# Nanobody substitutions against a bacterial phosphoesterase

An aspartate on a helix, able to accept hydrogen bonds through both its side chain and its backbone, is the most distinctive residue of this site on a bacterial phosphoesterase. Nearby lie hydrophobic side chains and a glutamate on a strand. Every structure and outcome here reflects a computational prediction of the interface, and none was measured at the bench.

Target sequence: MIGILSDSHDNLTRVREAVRLFNDAGCDLVIHAGDFVAPFTVEELRNLRAPVKAVYGNCDGEKAGLARAFAGLGEIRAAPLRFTHAGRRFAVCHLDGAARKLADAKAGDVVVFGHTHRPSSERRNGVLLVNPGEAGGWLRGKSTVVLLDPAVLAVEIVTL

Starting nanobody (VHH): QVQLVESGGGLVQAEGSLRLSCLVSGDLFKRNLMGWYRQAPGKQREFVARIGSEDYTSYADSVRGRFTISKDNSKKTLYLQMGSLQPEDTAVYYCRLFSRGGYWGQGTQVTVSS

Predicted structure:
Amino acid sequence: MIGILSDSHDNLTRVREAVRLFNDAGCDLVIHAGDFVAPFTVEELRNLRAPVKAVYGNCDGEKAGLARAFAGLGEIRAAPLRFTHAGRRFAVCHLDGAARKLADAKAGDVVVFGHTHRPSSERRNGVLLVNPGEAGGWLRGKSTVVLLDPAVLAVEIVTL
Amino acid sequence: QVQLVESGGGLVQAEGSLRLSCLVSGDLFKRNLMGWYRQAPGKQREFVARIGSEDYTSYADSVRGRFTISKDNSKKTLYLQMGSLQPEDTAVYYCRLFSRGGYWGQGTQVTVSS
Repeated sequence: MIGILSDSHDNLTRVREAVRLFNDAGCDLVIHAGDFVAPFTVEELRNLRAPVKAVYGNCDGEKAGLARAFAGLGEIRAAPLRFTHAGRRFAVCHLDGAARKLADAKAGDVVVFGHTHRPSSERRNGVLLVNPGEAGGWLRGKSTVVLLDPAVLAVEIVTL
Repeated sequence: QVQLVESGGGLVQAEGSLRLSCLVSGDLFKRNLMGWYRQAPGKQREFVARIGSEDYTSYADSVRGRFTISKDNSKKTLYLQMGSLQPEDTAVYYCRLFSRGGYWGQGTQVTVSS
């Protein structure tokens, strides 16, 4: 099981709820598609039993602070981030336009993005595009994350 | 090996009550996220209720206040107490256990007549 969140925007309460959900679901990887925003939000992610792979979002101004906070937790870098997990190729970015370009280029089996704060799951040219929505819930009033089963590429959007 | 066996479905009149049970075989029950999902004819499977560590619960808006999820660790059984049932609650109800990709039961039919 893979946990996916994005656009947490300093909402520590919702990040703690996401951490509980991902641990209870037995996630072995967590992906954050950007917009943390402050480095102190990373400390809540240390309660995950799984490593974190992340990209910066457009609101992540404290990149050096975020990179330092990720020490020992996992990996954070500028988009795109590519890796293989559970036999699936992943590409992670933040912007929806970049996600569509990655899907059109067939840059992975799964493309994860954020930015729009709208949860979605769709296929484009055989590539699964996943937006977990906003974990923070500030903009659209609902905090969402995703549970992804990589064996069958099943996506569940979860309201926190 | 893990098996999930739902029971307690049936036909009930509107405003009635049912209790669904899900017996979990194997060693995965105690520490895992579990839930109930449902699928009405011609619709996608939808979330109903979830229970996690320290009995942290969540519900779909459509059932909040009417349904209660619970578990009994000694019996390895997940429950869904359904009250104030309406015809739109008619569906096959599935038990789910989350572990490394999740496990599903075969489902139990609930039919609510007007």

Residues are numbered sequentially along each chain, not by an antibody scheme. At the start, binder L33 and S53 hydrogen-bonded to the aspartate, target D24, while binder Y37, R50 and R96 engaged the glutamate, target E156. Each step was made on the working design, the best one up to that point, and compared with it.

## Step 1: G52L+Y56L+S99R

G52L+Y56L+S99R gave a far poorer predicted binder and was dropped. In CDR2, G52 had grazed target D24 and Y56 had rested against target R20, while S99 in CDR3 had just reached target A25. The variant could not be placed reliably. Larger side chains at 52 and 99 may have crowded the helix, but no single substitution could be blamed.

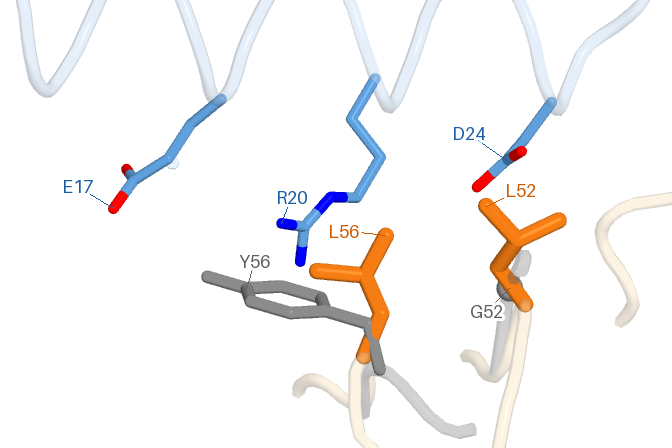
Y56L and G52L laid onto the earlier pose near target E17, R20 and D24, with old side chains gray, new ones orange and target residues blue. Only one of the repeated predictions is pictured each time, with dashes for its possible hydrogen bonds; the discussion ignores those that don't recur across predictions.

## Step 2: R50K

R50K was expected to reduce affinity sharply. This CDR2 arginine had formed a salt bridge with target E156 and lain against target V158, and with lysine no dependable binding mode emerged. Since the charge was preserved, the position probably needed arginine's reach or its flat, hydrogen-bonding guanidinium group. R50 stayed.

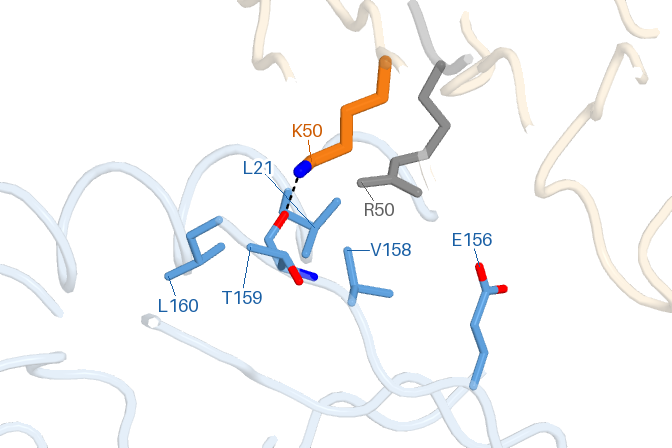
R50K beside target L21, E156, V158, T159 and L160.

## Step 3: Y56F

Y56F left predicted binding about the same and was not adopted. Phenylalanine leaned on target R20 just as tyrosine had, suggesting that the hydroxyl added little.

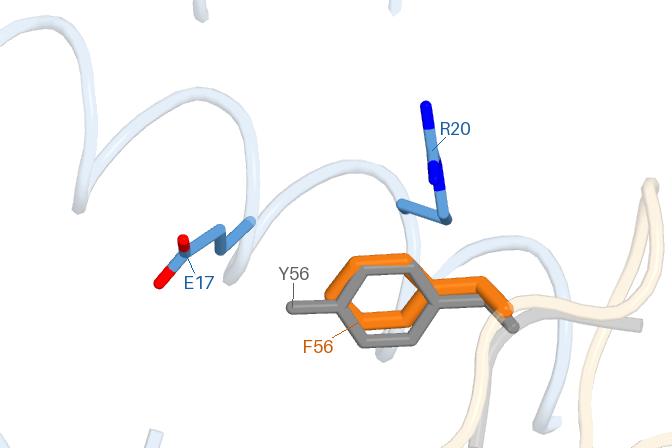
Y56F with target E17 and R20.

## Step 4: L33I+G52R+S53Y

With L33I+G52R+S53Y, predicted affinity fell steeply, and the set was discarded. L33 in CDR1 had nestled against target L21, D24 and A25, its backbone bonded to that of D24. S53 in CDR2 had also bonded to D24, with G52 close by. No convincing complex remained, perhaps because branching or bulk was hard to fit so near the helix.

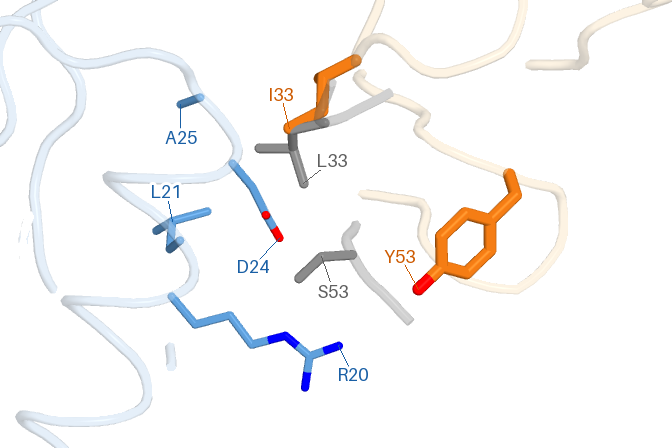
L33I and S53Y near target R20, L21, D24 and A25.

## Step 5: N32R+R50F+S53K

N32R+R50F+S53K was also rejected as a much poorer predicted binder. Its placement was uncertain, leaving only the old contacts to reason from. N32 in CDR1 had merely brushed target D24, but phenylalanine could not replace the R50 salt bridge to target E156, and lysine may have been too long to mimic S53 at D24.

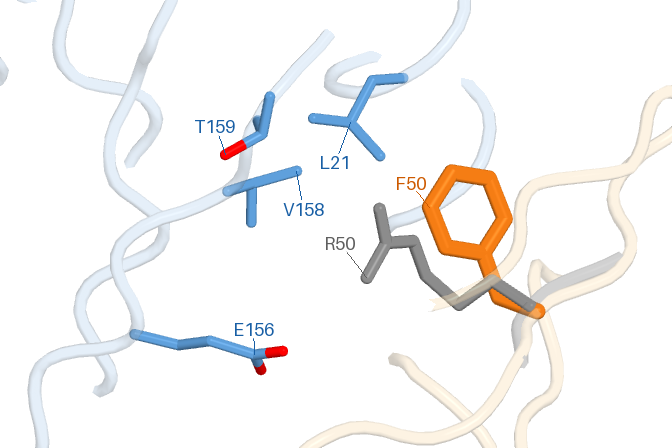
R50F laid onto the earlier pose, with target L21, E156, V158 and T159.

## Step 6: S53T+Y56W+F98Y

S53T+Y56W+F98Y was expected to reduce affinity and was not kept. T53 preserved the hydrogen bonds to target D24 and added packing there. W56 reached beyond target R20 to L21 and D24, bonding to the latter, and binder R50 gained contact with L21. In CDR3, however, Y98 retained target L147 but lost A25. A hydroxyl may have suited that nonpolar patch poorly, although it was not tested alone.

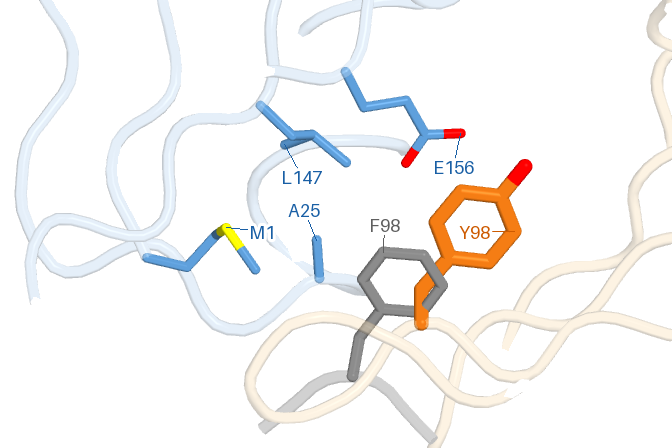
F98Y among target M1, A25, L147 and E156.

## Step 7: N32R+S53E+Y56F

A far poorer predicted binder came from N32R+S53E+Y56F, so the starting design stood. The original residues had met target D24 and R20, whereas the variant had no trustworthy pose. Y56F had been neutral alone, which pointed toward the other substitutions. S53E plausibly hurt by replacing a hydrogen-bond donor beside D24 with a repelling carboxylate.

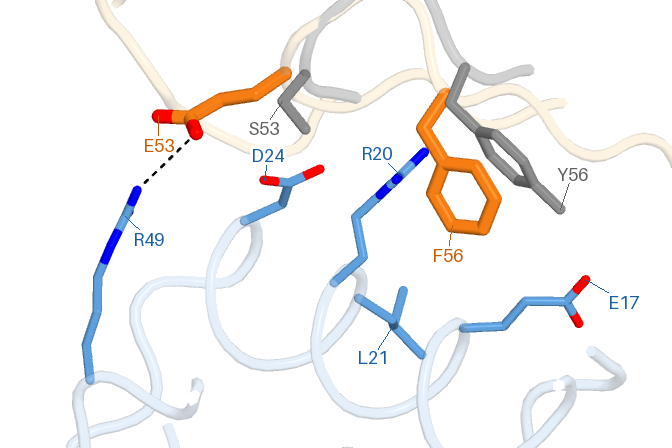
S53E and Y56F with target E17, R20, L21, D24 and R49.

## Step 8: Y56W

Y56W alone produced a better predicted binder, which became the working design. Tryptophan kept the contact with target R20, extended to L21 and hydrogen-bonded to D24. The indole's broad face and NH donor probably suited this mix of nonpolar surface and carboxylate. By implication, the loss in step 6 came from S53T, F98Y or their combination with W56.

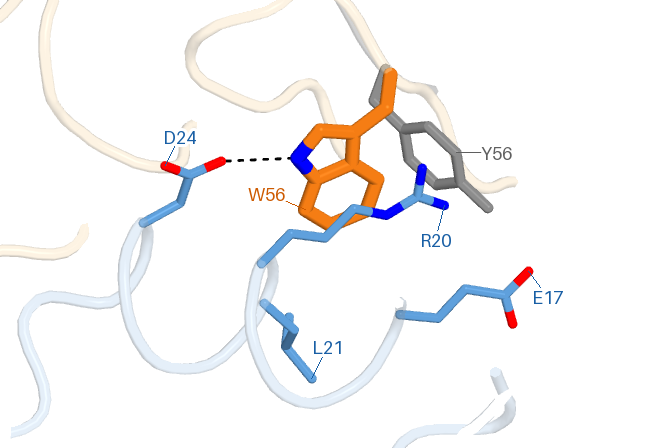
Y56W alongside target E17, R20, L21 and D24.

## Step 9: F98M

F98M was expected to reduce affinity greatly and was set aside. Phenylalanine had sat firmly against target A25 and L147, but methionine only skimmed those residues, M1 and E156. Binder R50 also lost its packing against target V158, suggesting that in this background the loosening spread beyond CDR3.

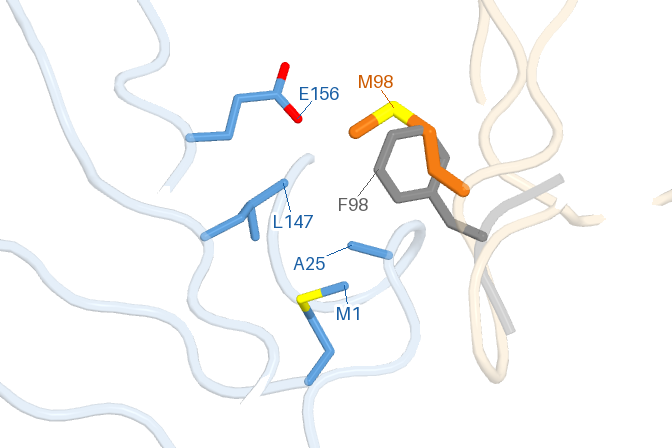
F98M near target M1, A25, L147 and E156.

## Step 10: N32S

N32S made no appreciable difference to predicted affinity and was not retained. Both asparagine and serine only grazed target D24, consistent with a peripheral position.

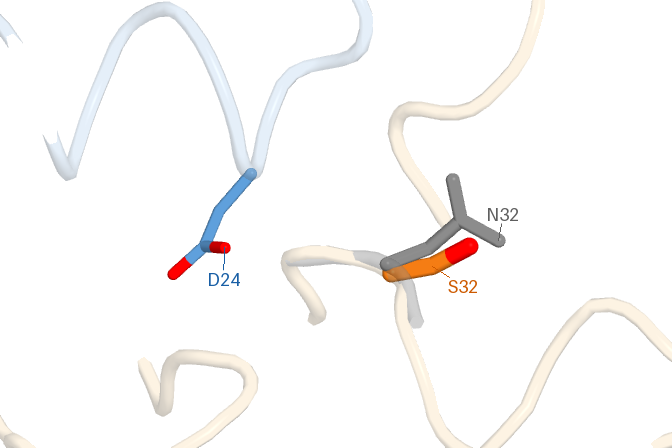
N32S next to target D24.

## Step 11: K30S

Predicted binding was likewise unchanged by K30S, so K30 remained. Neither residue at this CDR1 position made a lasting contact with the target.

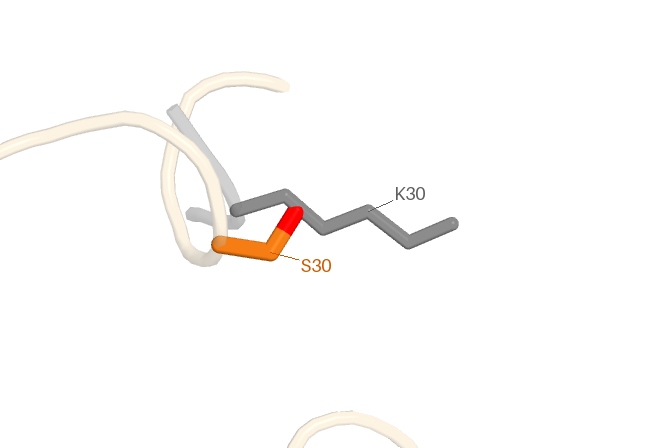
K30S, with no target residue close enough to draw.

## Step 12: L33T+R96K+F98Y

L33T+R96K+F98Y yielded a much poorer predicted binder and was abandoned. L33 had contacted target D24 and A25, R96 in CDR3 had paired with target E156, and F98 had covered target A25 and L147. The variant found no reliable orientation, possibly because added polarity and a shorter cation disturbed the helix and strand contacts together.

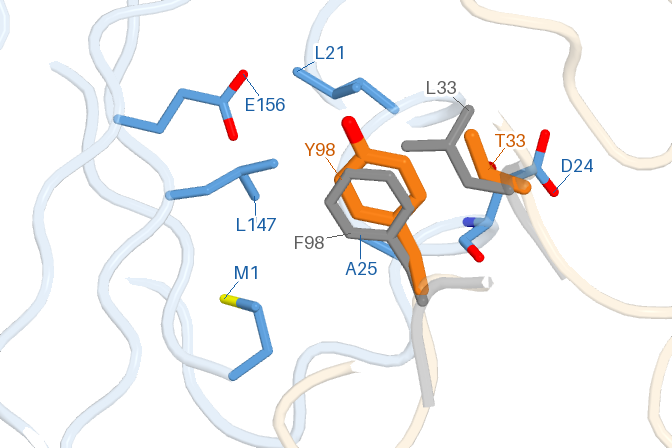
F98Y and L33T laid onto the earlier pose, with target M1, L21, D24, A25, L147 and E156.

## Step 13: N32S+S58N+F98M

N32S+S58N+F98M was a comparable predicted binder and did not replace the working design. S32 still brushed target D24, N58 in CDR2 extended a faint contact from target T159 to L160, and M98 packed against target A25 but not L147. The penalty seen with F98M alone had vanished. Since N32S had been neutral, S58N was the likelier compensator, though its light contacts hardly explained the recovery.

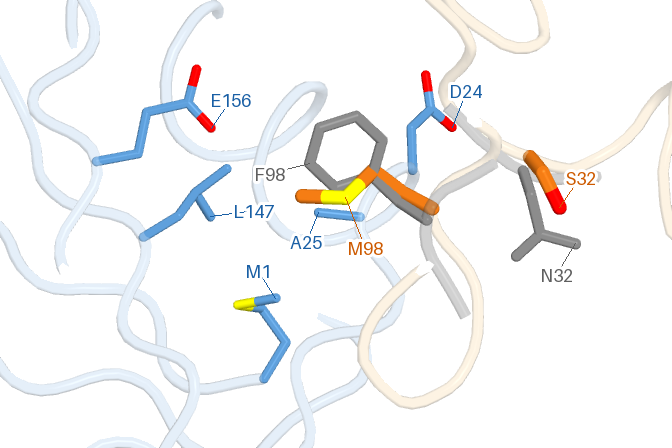
F98M and N32S with target M1, D24, A25, L147 and E156.

## Step 14: S58N+F98M+G102S

S58N+F98M+G102S was expected to enhance affinity, and all three substitutions were carried forward. M98 covered target A25 and L147, as phenylalanine had, and added M1. N58 lightly met target V158, T159 and L160, while S102 in CDR3 just reached target M1, where glycine had made no stable contact. Flexible methionine apparently depended on its surroundings to settle into this patch, but no substitution could take sole credit.

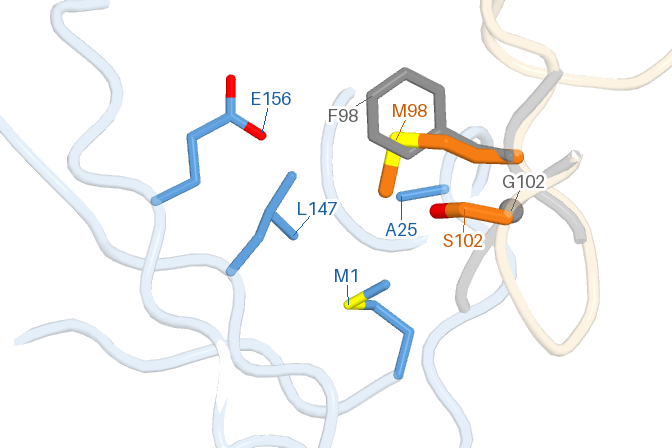
F98M and G102S beside target M1, A25, L147 and E156.

## Step 15: M34L+E54D+S99G

M34L+E54D+S99G gave a better predicted binder and joined the working design. Positions 34 in CDR1 and 54 in CDR2 had no persistent target contact before or after. G99 grazed target D24 in addition to A25 and G26, which serine had already brushed. These contacts did not explain the gain, and an effect on loop shape was only a possibility.

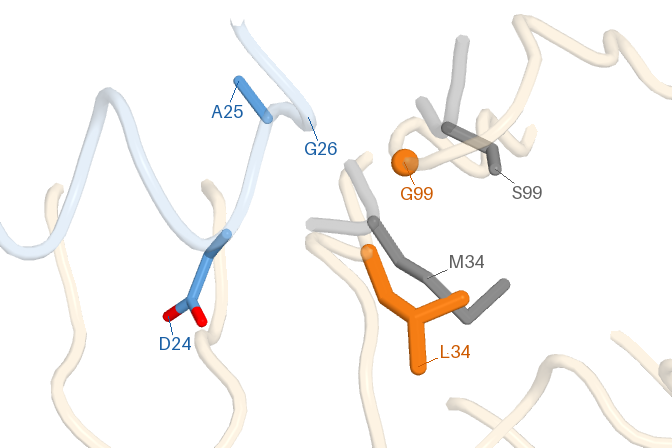
S99G and M34L, with target D24, A25 and G26.

## Step 16: L33I+M98F+G99S

L33I+M98F+G99S was expected to reduce affinity severely and was rejected. L33, M98 and G99 had all lain around target A25, and the variant could not be positioned with confidence. F98 and S99 had been compatible with binding in earlier models, so suspicion fell on isoleucine, whose β-branch might disturb the backbone bond to target D24. L33I was never tested alone, however.

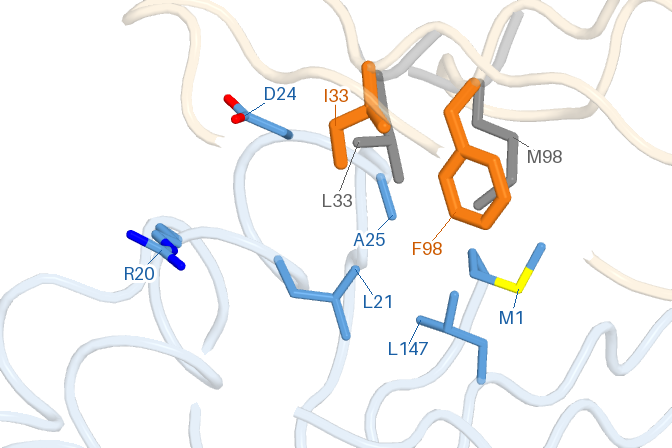
M98F and L33I near target M1, R20, L21, D24, A25 and L147.

## The final design

The best design came from step 15 and was a far better predicted binder than the start, with a confidently modelled interface. It carried M34L+E54D+Y56W+S58N+F98M+S99G+G102S.

Final sequence: QVQLVESGGGLVQAEGSLRLSCLVSGDLFKRNLLGWYRQAPGKQREFVARIGSDDWTNYADSVRGRFTISKDNSKKTLYLQMGSLQPEDTAVYYCRLMGRGSYWGQGTQVTVSS

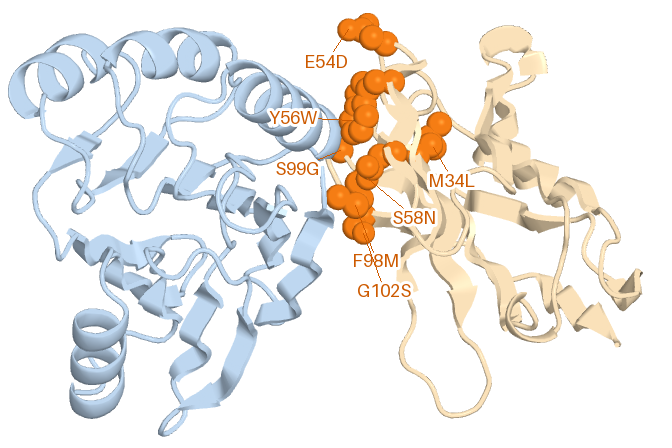
The whole final complex, with the target pale blue, the binder pale orange and side chains that differ from the start as orange spheres.

## What this target wants from a binder

At the target helix, the predictions favored hydrogen bonds to D24 from the backbone of binder L33, from a small hydroxyl residue, S53, and from W56. Tryptophan also covered target R20 and L21, and was the only substitution to improve predicted binding on its own.

On the strand, they favored binder R50 and R96 salt-bridged to target E156, supported by a hydrogen bond from framework Y37. In the final model, binder N58 also bonded to the backbone of target T159, and framework D61 paired with target K142. Binder position 98 did best with a nonpolar side chain against target A25, with methionine succeeding only alongside other substitutions.

The predictions argued most directly against replacing binder R50, even with lysine. Changes at L33, bulk at 52, large or charged residues at 53 and tyrosine at 98 also looked worth avoiding, although that evidence came only from combined substitutions.